The target is an ABM domain-containing protein from Acidimicrobiales.

Target sequence: MGFIQVLEIKTSNYGEFEALHEQWLAETTGTRTVVSERICRDRDQPDTYVVIVEFPSYEEAMKNNDLPATATIADGMAAIADQPPTFRNLDLIRTD

Starting antibody Fv, numbered sequentially along each chain: VH: QVQLVQSGAEVKKPGASVKVSCKVSGYNFTDFIVHWVRQAPGKGLEWMGGFNSRRGYAIYAQKFQGRVTMTEDTSTDTAYMELSSLRSEDTAVYYCATMDISGGKFIGMDPWGRGTLVTVSS VL: QSALTQPPSASGSPGQSVTISCTGTSSDGISLSKVSWYQQHPGKAPKLMIYEVSKRPSGVPDRFSGSKSGNTASLTVSGLQAEDEADYYCSSFSLFYSLGVFGTGTKVTVL

Structure prediction before any mutation:
């Protein structure tokens, strides 16, 4: 079991968020280390998106983080965010 | 041509605060981050934080969280860095520098101000 | 605390090449894919020499080059000249992670 990163991004610009994400998917096909990704809209907080990303390990997440395209989307997401994005880095200790 | 003009040198006592200004001119239409970087005598560069001019928020290095405030007055194109509860180890040259982030591009810190010497002595 | 580690000094004779390393720790989440390099002469503000690993701003001579392999970025100064004697810092910044860091610095001496 692996490593989970949870990202919270507040933006009124979902269209640009989606465009940045689609570009990242295209540019990292075959090189990204992501096992799964779930993009959610918070039901209780307006303009708030939560991205749940699974990696095989912390080390594989750091490889993904070092991809040029990943650095580019991170900058793009920060540029459209209404406040600093937040994240949590979680070791997966149990799956049922 | 972008130019950064910083406020003059300051001498402060321990426990005081200092507010350094950085006027940004010559930038026609841009989104940028104003970075604040300090350098103690004989030491390396230390990032303190930055202000995202496009979105209007600051980010701070963990070491300075709670002691530093970074702001910007868009009517005068002037960035400010205020450091409180000064100690002798805060004696340093304080630089502002801009980073162009237009179109989601992050192009290094360029240009830099000339620096503001802040001396903290009893 | 994040750190980018550089050798404290490097030297070369005029016309030779000097390479400065910049090694990050992956435990901080610092990415070297956007590394910048700064030159600083005594008493002067830093000057941007390289951004995005290998790109030069206008006005920086092509004898300055940057590269990256794994967790190490490198600045190479070829055709070493007297004015290249300065301190050099690598840097990484992420607005997304609210994180900026400078390397420990390398003093380059021209022999």
């Amino acid at each position: 079991m692996g490593f989970i990163q949870v990202l919270e991004i507040k933006t009124s610009n979902y269209g640009e968020f989606e465009a940045l994400h689609e570009q990242w998917l295209a540019e990292t096909t075959g090189t990204r280390t992501v096992v799964s990704e779930r993009i959610c809209r918070d039901r209780d907080q307006p303009d708030t998106y939560v991205v749940i990303v699974e990696f095989p390990s912390y080390e594989e997440a750091m490889k993904n983080n070092d991809l040029p395209a990943t650095a580019t989307i991170a900058d793009g997401m920060a540029a459209i965010a209404d406040q600093p994005p937040t994240f949590r880095n979680l070791d997966l200790i149990r799956t049922d | 041509q972008v130019q950064l003009v910083q406020s003059g040198a300051e001498v402060k006592k321990p426990g005081a605060s200092v507010k350094v200004s950085c006027k940004v001119s010559g930038y026609n239409f841009t989104d940028f981050i104003v970075h604040w970087v300090r350098q103690a005598p004989g030491k390396g560069l230390e990032w303190m934080g930055g202000f995202n001019s496009r979105r209007g928020y600051a980010i701070y290095a963990q070491k300075f969280q709670g002691r530093v405030t970074m702001t910007e007055d868009t009517s005068t194109d002037t960035a400010y860095m205020e450091l409180s509860s000064l100690r002798s180890e805060d004696t340093a040259v304080y630089y502002c520098a801009t980073m162009d982030i237009s179109g989601g591009k992050f192009i290094g810190m360029d240009p830099w101000g000339r620096g503001t010497l802040v001396t903290v002595s009893s | 605390q994040s750190a980018l580690t550089q050798p404290p000094s490097a030297s070369g004779s005029p016309g030779q090449s000097v390479t400065i390393s910049c090694t990050g720790t992956s435990s901080d989440g610092i990415s070297l894919s956007k590394v910048s390099w700064y030159q600083q002469h005594p008493g002067k503000a830093p000057k941007l020499m390289i951004y995005e690993v290998s790109k030069r701003p206008s006005g920086v001579p092509d004898r300055f080059s940057g590269s990256k392999s794994g967790n190490t970025a490198s600045l190479t100064v070829s055709g070493l000249q007297a004015e290249d004697e300065a301190d050099y810092y690598c840097s990484s910044f992420s607005l997304f992670y609210s994180l900026g860091v400078f390397g420990t610095g390398t003093k380059v001496t021209v022999l």

None of these binders was made or tested; their structures and binding effects are all predictions.

## Heavy-chain F106->I

The starting design is the first baseline. Its heavy-chain F106, in CDR-H3, rests against target D75. With F106->I, the binder is expected to bind about as tightly, and the swap is not kept. Isoleucine holds the same contact, suggesting that a ring is not essential. Heavy-chain R55 also gains a hydrogen bond to the backbone of target A79.

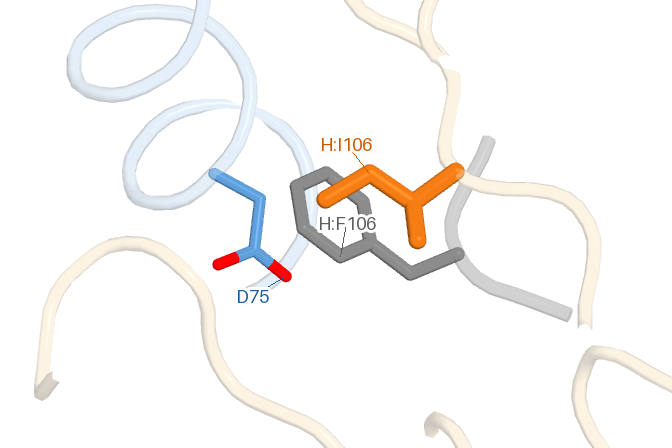
Heavy-chain F106->I beside target D75, with the old side chain gray, the new one orange and the target blue. These views use one predicted model apiece and draw its polar contacts as dashes; the text follows the consensus of the predictions, so the two can differ.

## Light-chain F96->V

Light-chain F96, in CDR-L3, nestles against target L7, A74 and P85. With F96->V, the predicted association deteriorates sharply. The mutant cannot be placed reliably on the target, so its contacts are unknown. Valine is probably too short to fill this nonpolar patch.

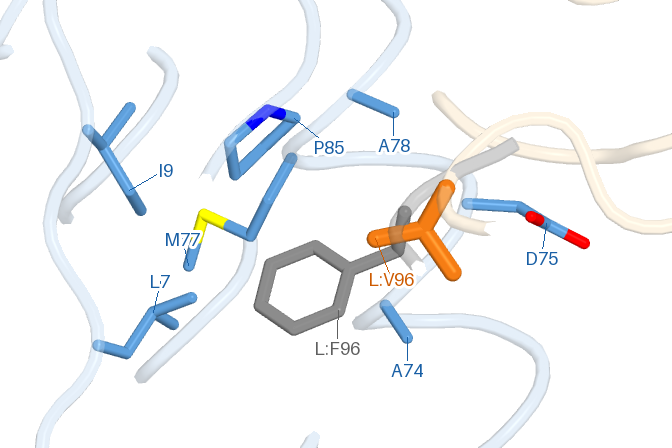
Light-chain F96->V among target residues including L7, A74 and P85.

## Light-chain S98->T

Light-chain S98, in CDR-L3, just grazes target P84. With S98->T, the modelled complex seems about as tightly bound, and serine stays. Threonine lies more fully against the proline, but its extra methyl group apparently adds little.

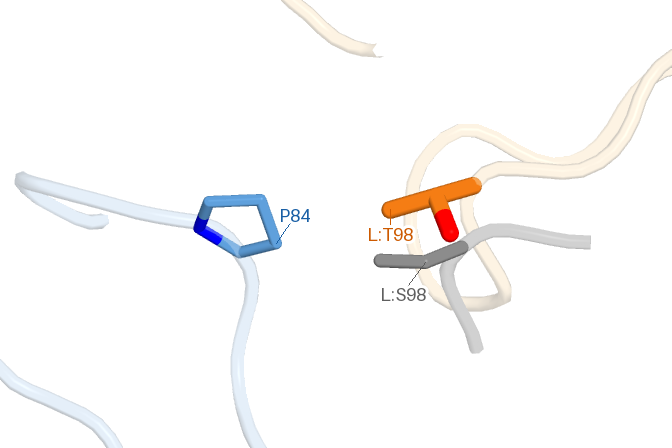
Light-chain S98->T beside target P84.

## Light-chain Y97->P

Light-chain Y97, in CDR-L3, hydrogen-bonds to target N65 and leans on target F87. The predicted change in binding for Y97->P is a large decrease. No trustworthy arrangement of the complex emerges. Proline has neither the hydroxyl nor the aromatic ring, and it may also distort the loop.

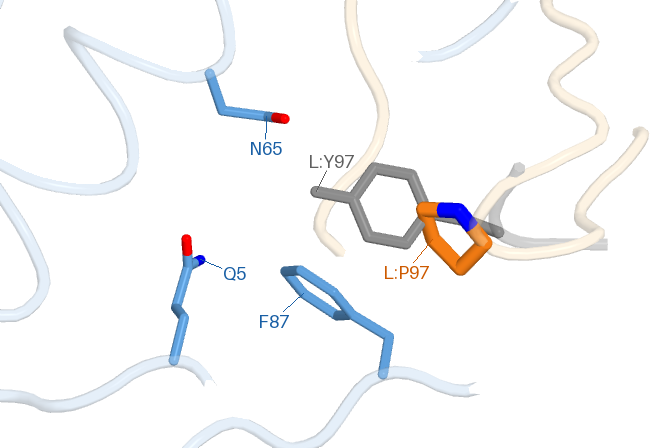
Light-chain Y97->P with target Q5, N65 and F87.

## Heavy-chain V34->H

Heavy-chain V34, in CDR-H1, has no lasting contact with the target. With V34->H, the binder is expected to bind much as before, so the baseline stands. Histidine does not engage the target either, which probably explains the indifference.

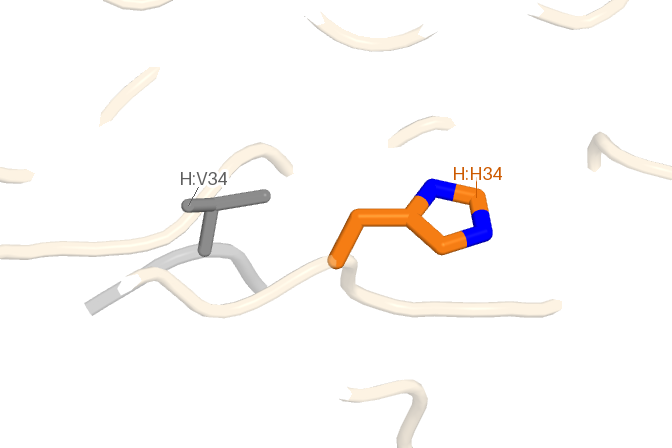
Heavy-chain V34->H, with no target residue near enough to show.

## Heavy-chain F106->L

The baseline's heavy-chain F106 lies against target D75. With F106->L, the modelled association seems to deteriorate. Leucine still touches D75, as the tolerated isoleucine does, so the contacts do not explain the loss.

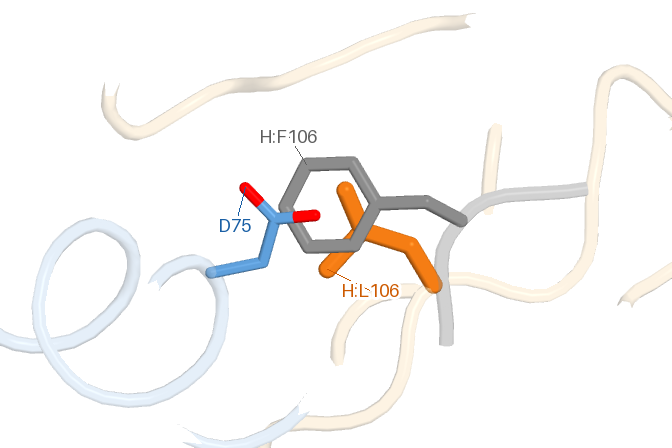
Heavy-chain F106->L beside target D75.

## Heavy-chain I59->T

Heavy-chain I59, in CDR-H2, brushes target P84. With I59->T, the computed complex seems more loosely bound. Threonine makes no consistent contact. A smaller, more polar side chain may remove useful nonpolar surface beside the proline or give the loop less support.

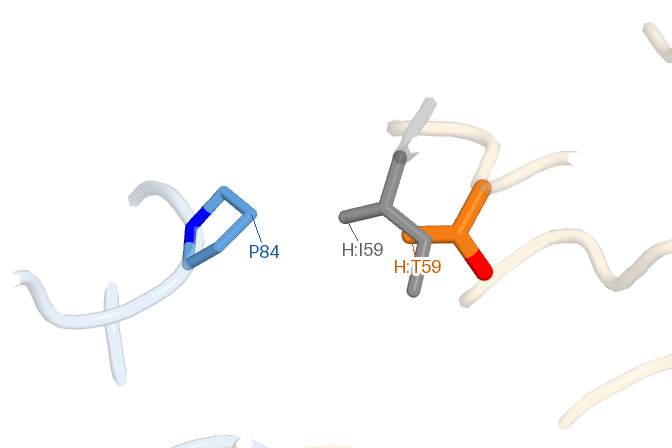
Heavy-chain I59->T near target P84.

## Light-chain G29->Y

Light-chain G29, in CDR-L1, has no regular partner on the target. For G29->Y, predicted binding is essentially unchanged, and glycine stays. Tyrosine reaches target M62 and F87 and hydrogen-bonds to target N89. Meanwhile, light-chain K34 trades its salt bridge with target D75 for a hydrogen bond to target T72. The gains and costs may cancel.

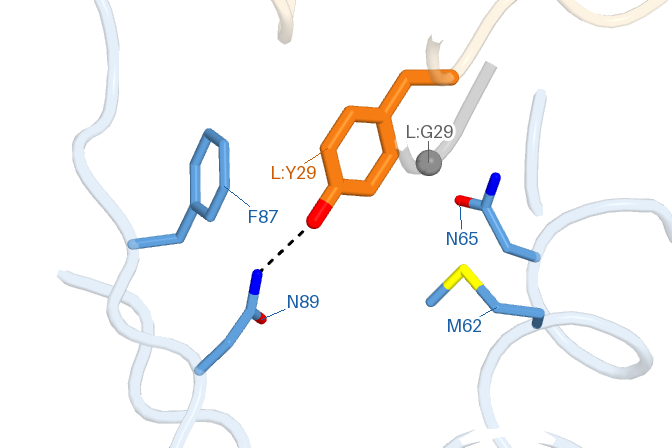
Light-chain G29->Y with target M62, N65, F87 and N89.

## Light-chain K34->Y

Light-chain K34, in CDR-L1, touches target A71 and forms a salt bridge with target D75. With K34->Y, the binder is expected to bind less tightly. Tyrosine contacts both residues without pairing charges. A bulky neutral ring may be a poor neighbour for the aspartate, perhaps screening it from water.

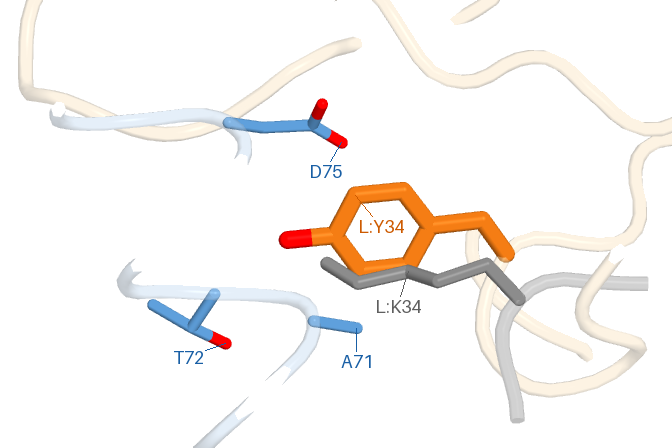
Light-chain K34->Y with target A71, T72 and D75.

## Heavy-chain I59->R

Heavy-chain I59 makes only glancing contact with target P84. With I59->R, the predicted association weakens. Yet arginine sits against P84, and heavy-chain R55 gains a hydrogen bond to the backbone of target A79, so the contacts do not account for the result. Taken with threonine, this mutant suggests a preference for a nonpolar side chain.

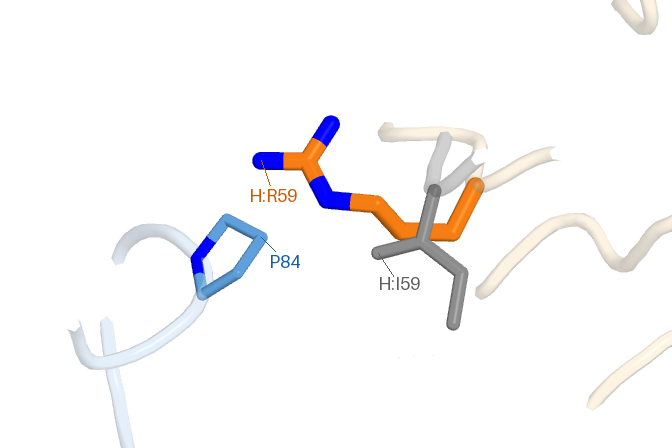
Heavy-chain I59->R beside target P84.

## Heavy-chain Y57->V

Heavy-chain Y57, in CDR-H2, lies along target loop residues D82, Q83 and P84. With Y57->V, the modelled complex seems more loosely bound. Valine keeps no stable hold on the target, probably because it lacks the ring's reach and broad face.

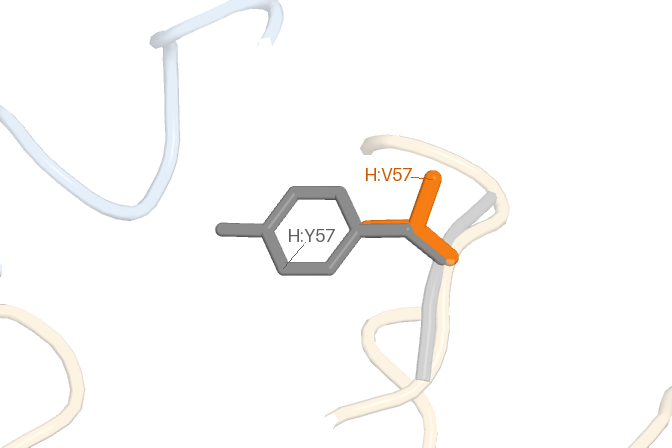
Heavy-chain Y57->V, with the old binder laid onto the new pose and no target residue near enough to show.

## Light-chain K34->G

Light-chain K34 meets a target helix at A71 and pairs with its D75. The predicted change in binding for K34->G is negligible, and lysine stays. Glycine gives up both contacts. Heavy-chain N52 gains a hydrogen bond to the target backbone at A79, while heavy-chain R55 loses its bond at A81. The salt bridge appears dispensable, so the penalty for tyrosine more likely comes from the added ring than from the lost charge.

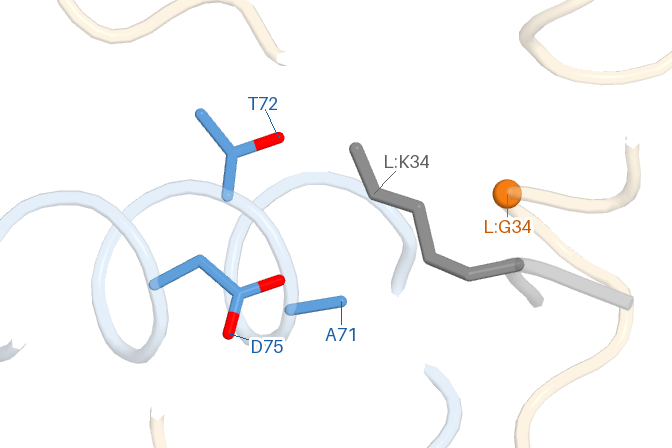
Light-chain K34->G with target A71, T72 and D75.

## Heavy-chain R55->I

Heavy-chain R55, in CDR-H2, rests on target I80 and A81, hydrogen-bonds to the A81 backbone and forms a salt bridge with target D82. With R55->I, the binder is expected to bind about as tightly, leaving the baseline unchanged. Isoleucine instead touches target D82 and Q83, and heavy-chain Y57 loses contact with D82. Heavy-chain R54 takes over the bond to A81, which may compensate.

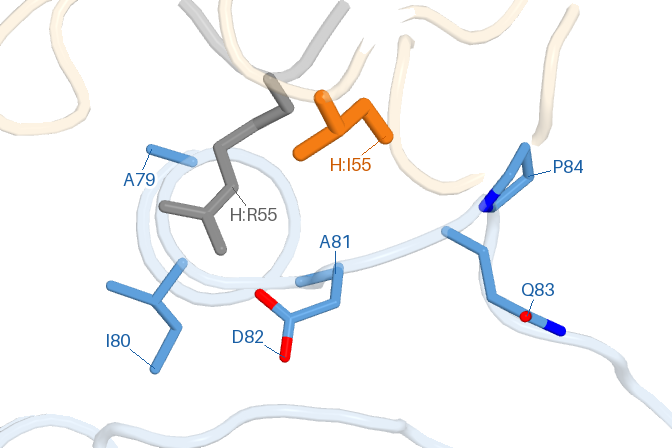
Heavy-chain R55->I along target A79 through P84.

## Heavy-chain V34->I

Heavy-chain V34 has no persistent contact across the interface. With V34->I, the modelled association seems to hold, and valine stays. Isoleucine also finds no target partner, so its added bulk presumably matters little.

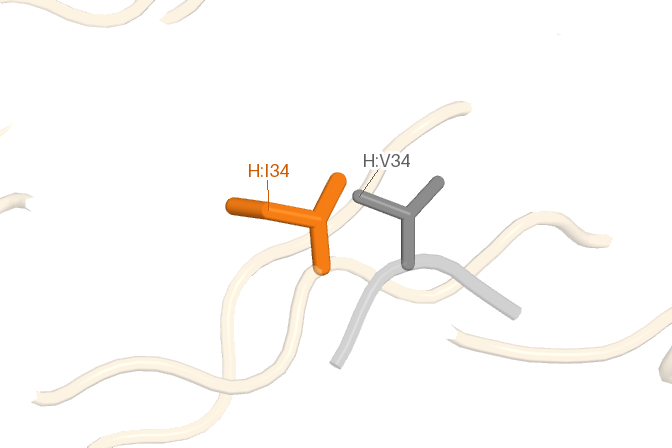
Heavy-chain V34->I, with no target residue close enough to draw.

## Heavy-chain R55->K

Heavy-chain R55 contacts target I80 and A81, bonds to the A81 backbone and pairs with target D82. With R55->K, the computed complex seems more tightly bound, and this mutant becomes the baseline. Lysine keeps the packing and salt bridge but drops the hydrogen bond. The contacts alone do not explain the gain; a slimmer charged group may fit this loop more easily.

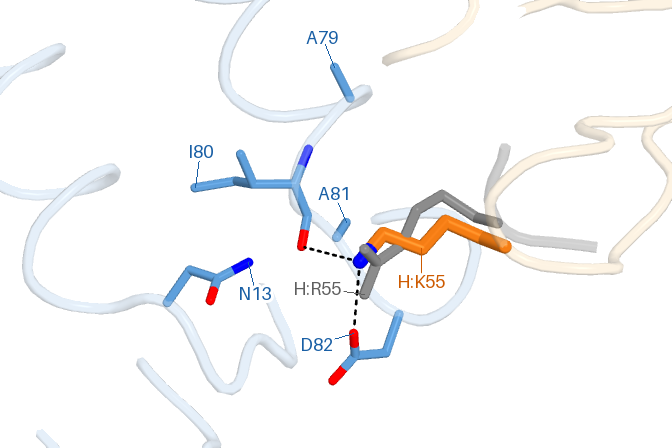
Heavy-chain R55->K with target N13 and A79 through D82.

## Heavy-chain F106->Y

In the baseline carrying heavy-chain K55, heavy-chain F106 still meets target D75. For F106->Y, predicted binding shows no clear change, and phenylalanine stays. Tyrosine preserves the contact, and its hydroxyl apparently finds no useful partner.

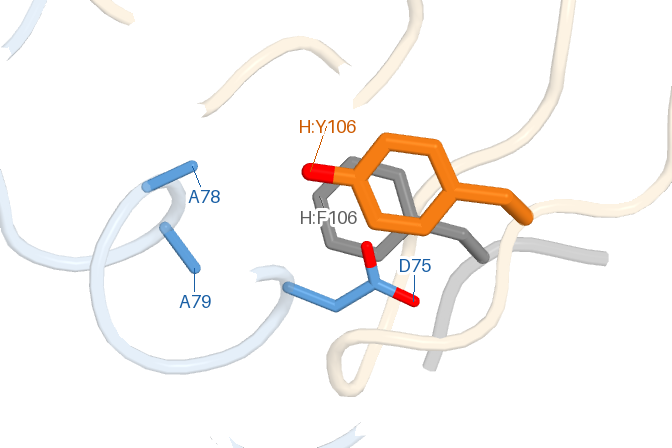
Heavy-chain F106->Y with target D75, A78 and A79.

## Heavy-chain G104->L

Heavy-chain G104, in CDR-H3, skims target D75, G76 and A79. With G104->L, the binder is expected to bind more tightly, and the swap is kept. Leucine settles against target helix residues L20, G76 and I80, probably covering nonpolar surface that glycine leaves open.

Other shifts may contribute. Heavy-chain R54 gains a salt bridge with target E16, and heavy-chain Y57 a hydrogen bond to the backbone of target A78. Light-chain S33 regains the contact with target P68 seen at the start, while light-chain F96 loses one with target M77.

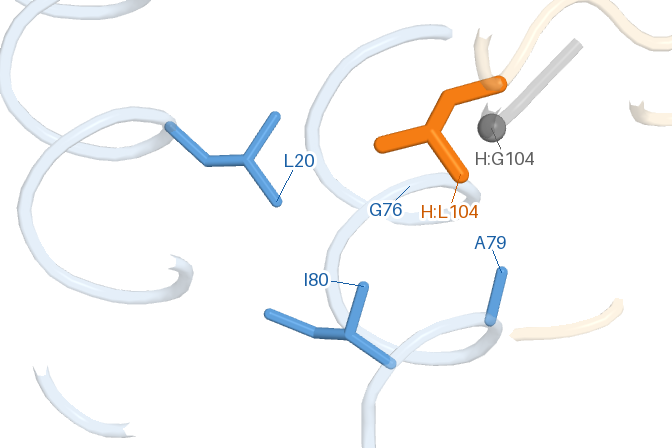
Heavy-chain G104->L with target L20, G76, A79 and I80.

## What the predictions favor

The best design carries heavy-chain R55->K and G104->L. It is predicted to bind far better than the starting design, through a confidently modelled interface.

Final sequence: VH: QVQLVQSGAEVKKPGASVKVSCKVSGYNFTDFIVHWVRQAPGKGLEWMGGFNSRKGYAIYAQKFQGRVTMTEDTSTDTAYMELSSLRSEDTAVYYCATMDISGLKFIGMDPWGRGTLVTVSS VL: QSALTQPPSASGSPGQSVTISCTGTSSDGISLSKVSWYQQHPGKAPKLMIYEVSKRPSGVPDRFSGSKSGNTASLTVSGLQAEDEADYYCSSFSLFYSLGVFGTGTKVTVL

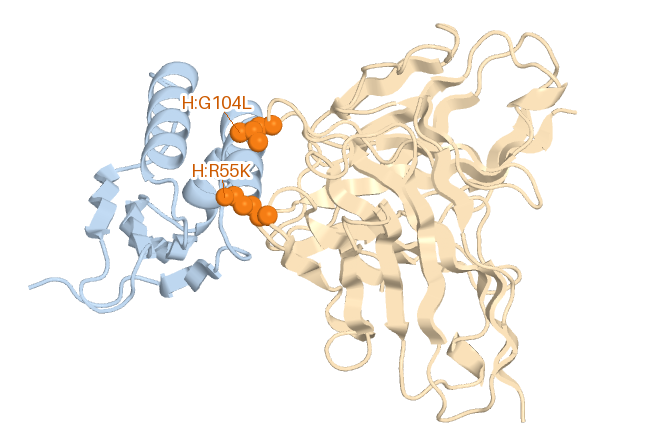
The whole final complex, with the target pale blue, the binder pale orange and the changed side chains as orange spheres.

The predictions favor keeping aromatic side chains at light-chain F96, against target L7, A74, A78 and P85, and at light-chain Y97, beside target N65 and F87. The same holds for heavy-chain Y57, along target D82 to P84. Around these apparent anchors, they favor leucine at heavy-chain 104 to reach target L20 and I80, lysine at heavy-chain 55 to pair with target D82, and nonpolar isoleucine at heavy-chain 59. Heavy-chain 106 accepts phenylalanine, tyrosine or isoleucine.

They disfavor trading the aromatic anchors for small side chains, as well as polar or charged residues at heavy-chain 59, leucine at heavy-chain 106 and tyrosine at light-chain 34. Extra contacts alone, as at light-chain 29 and 98, do not guarantee tighter predicted binding.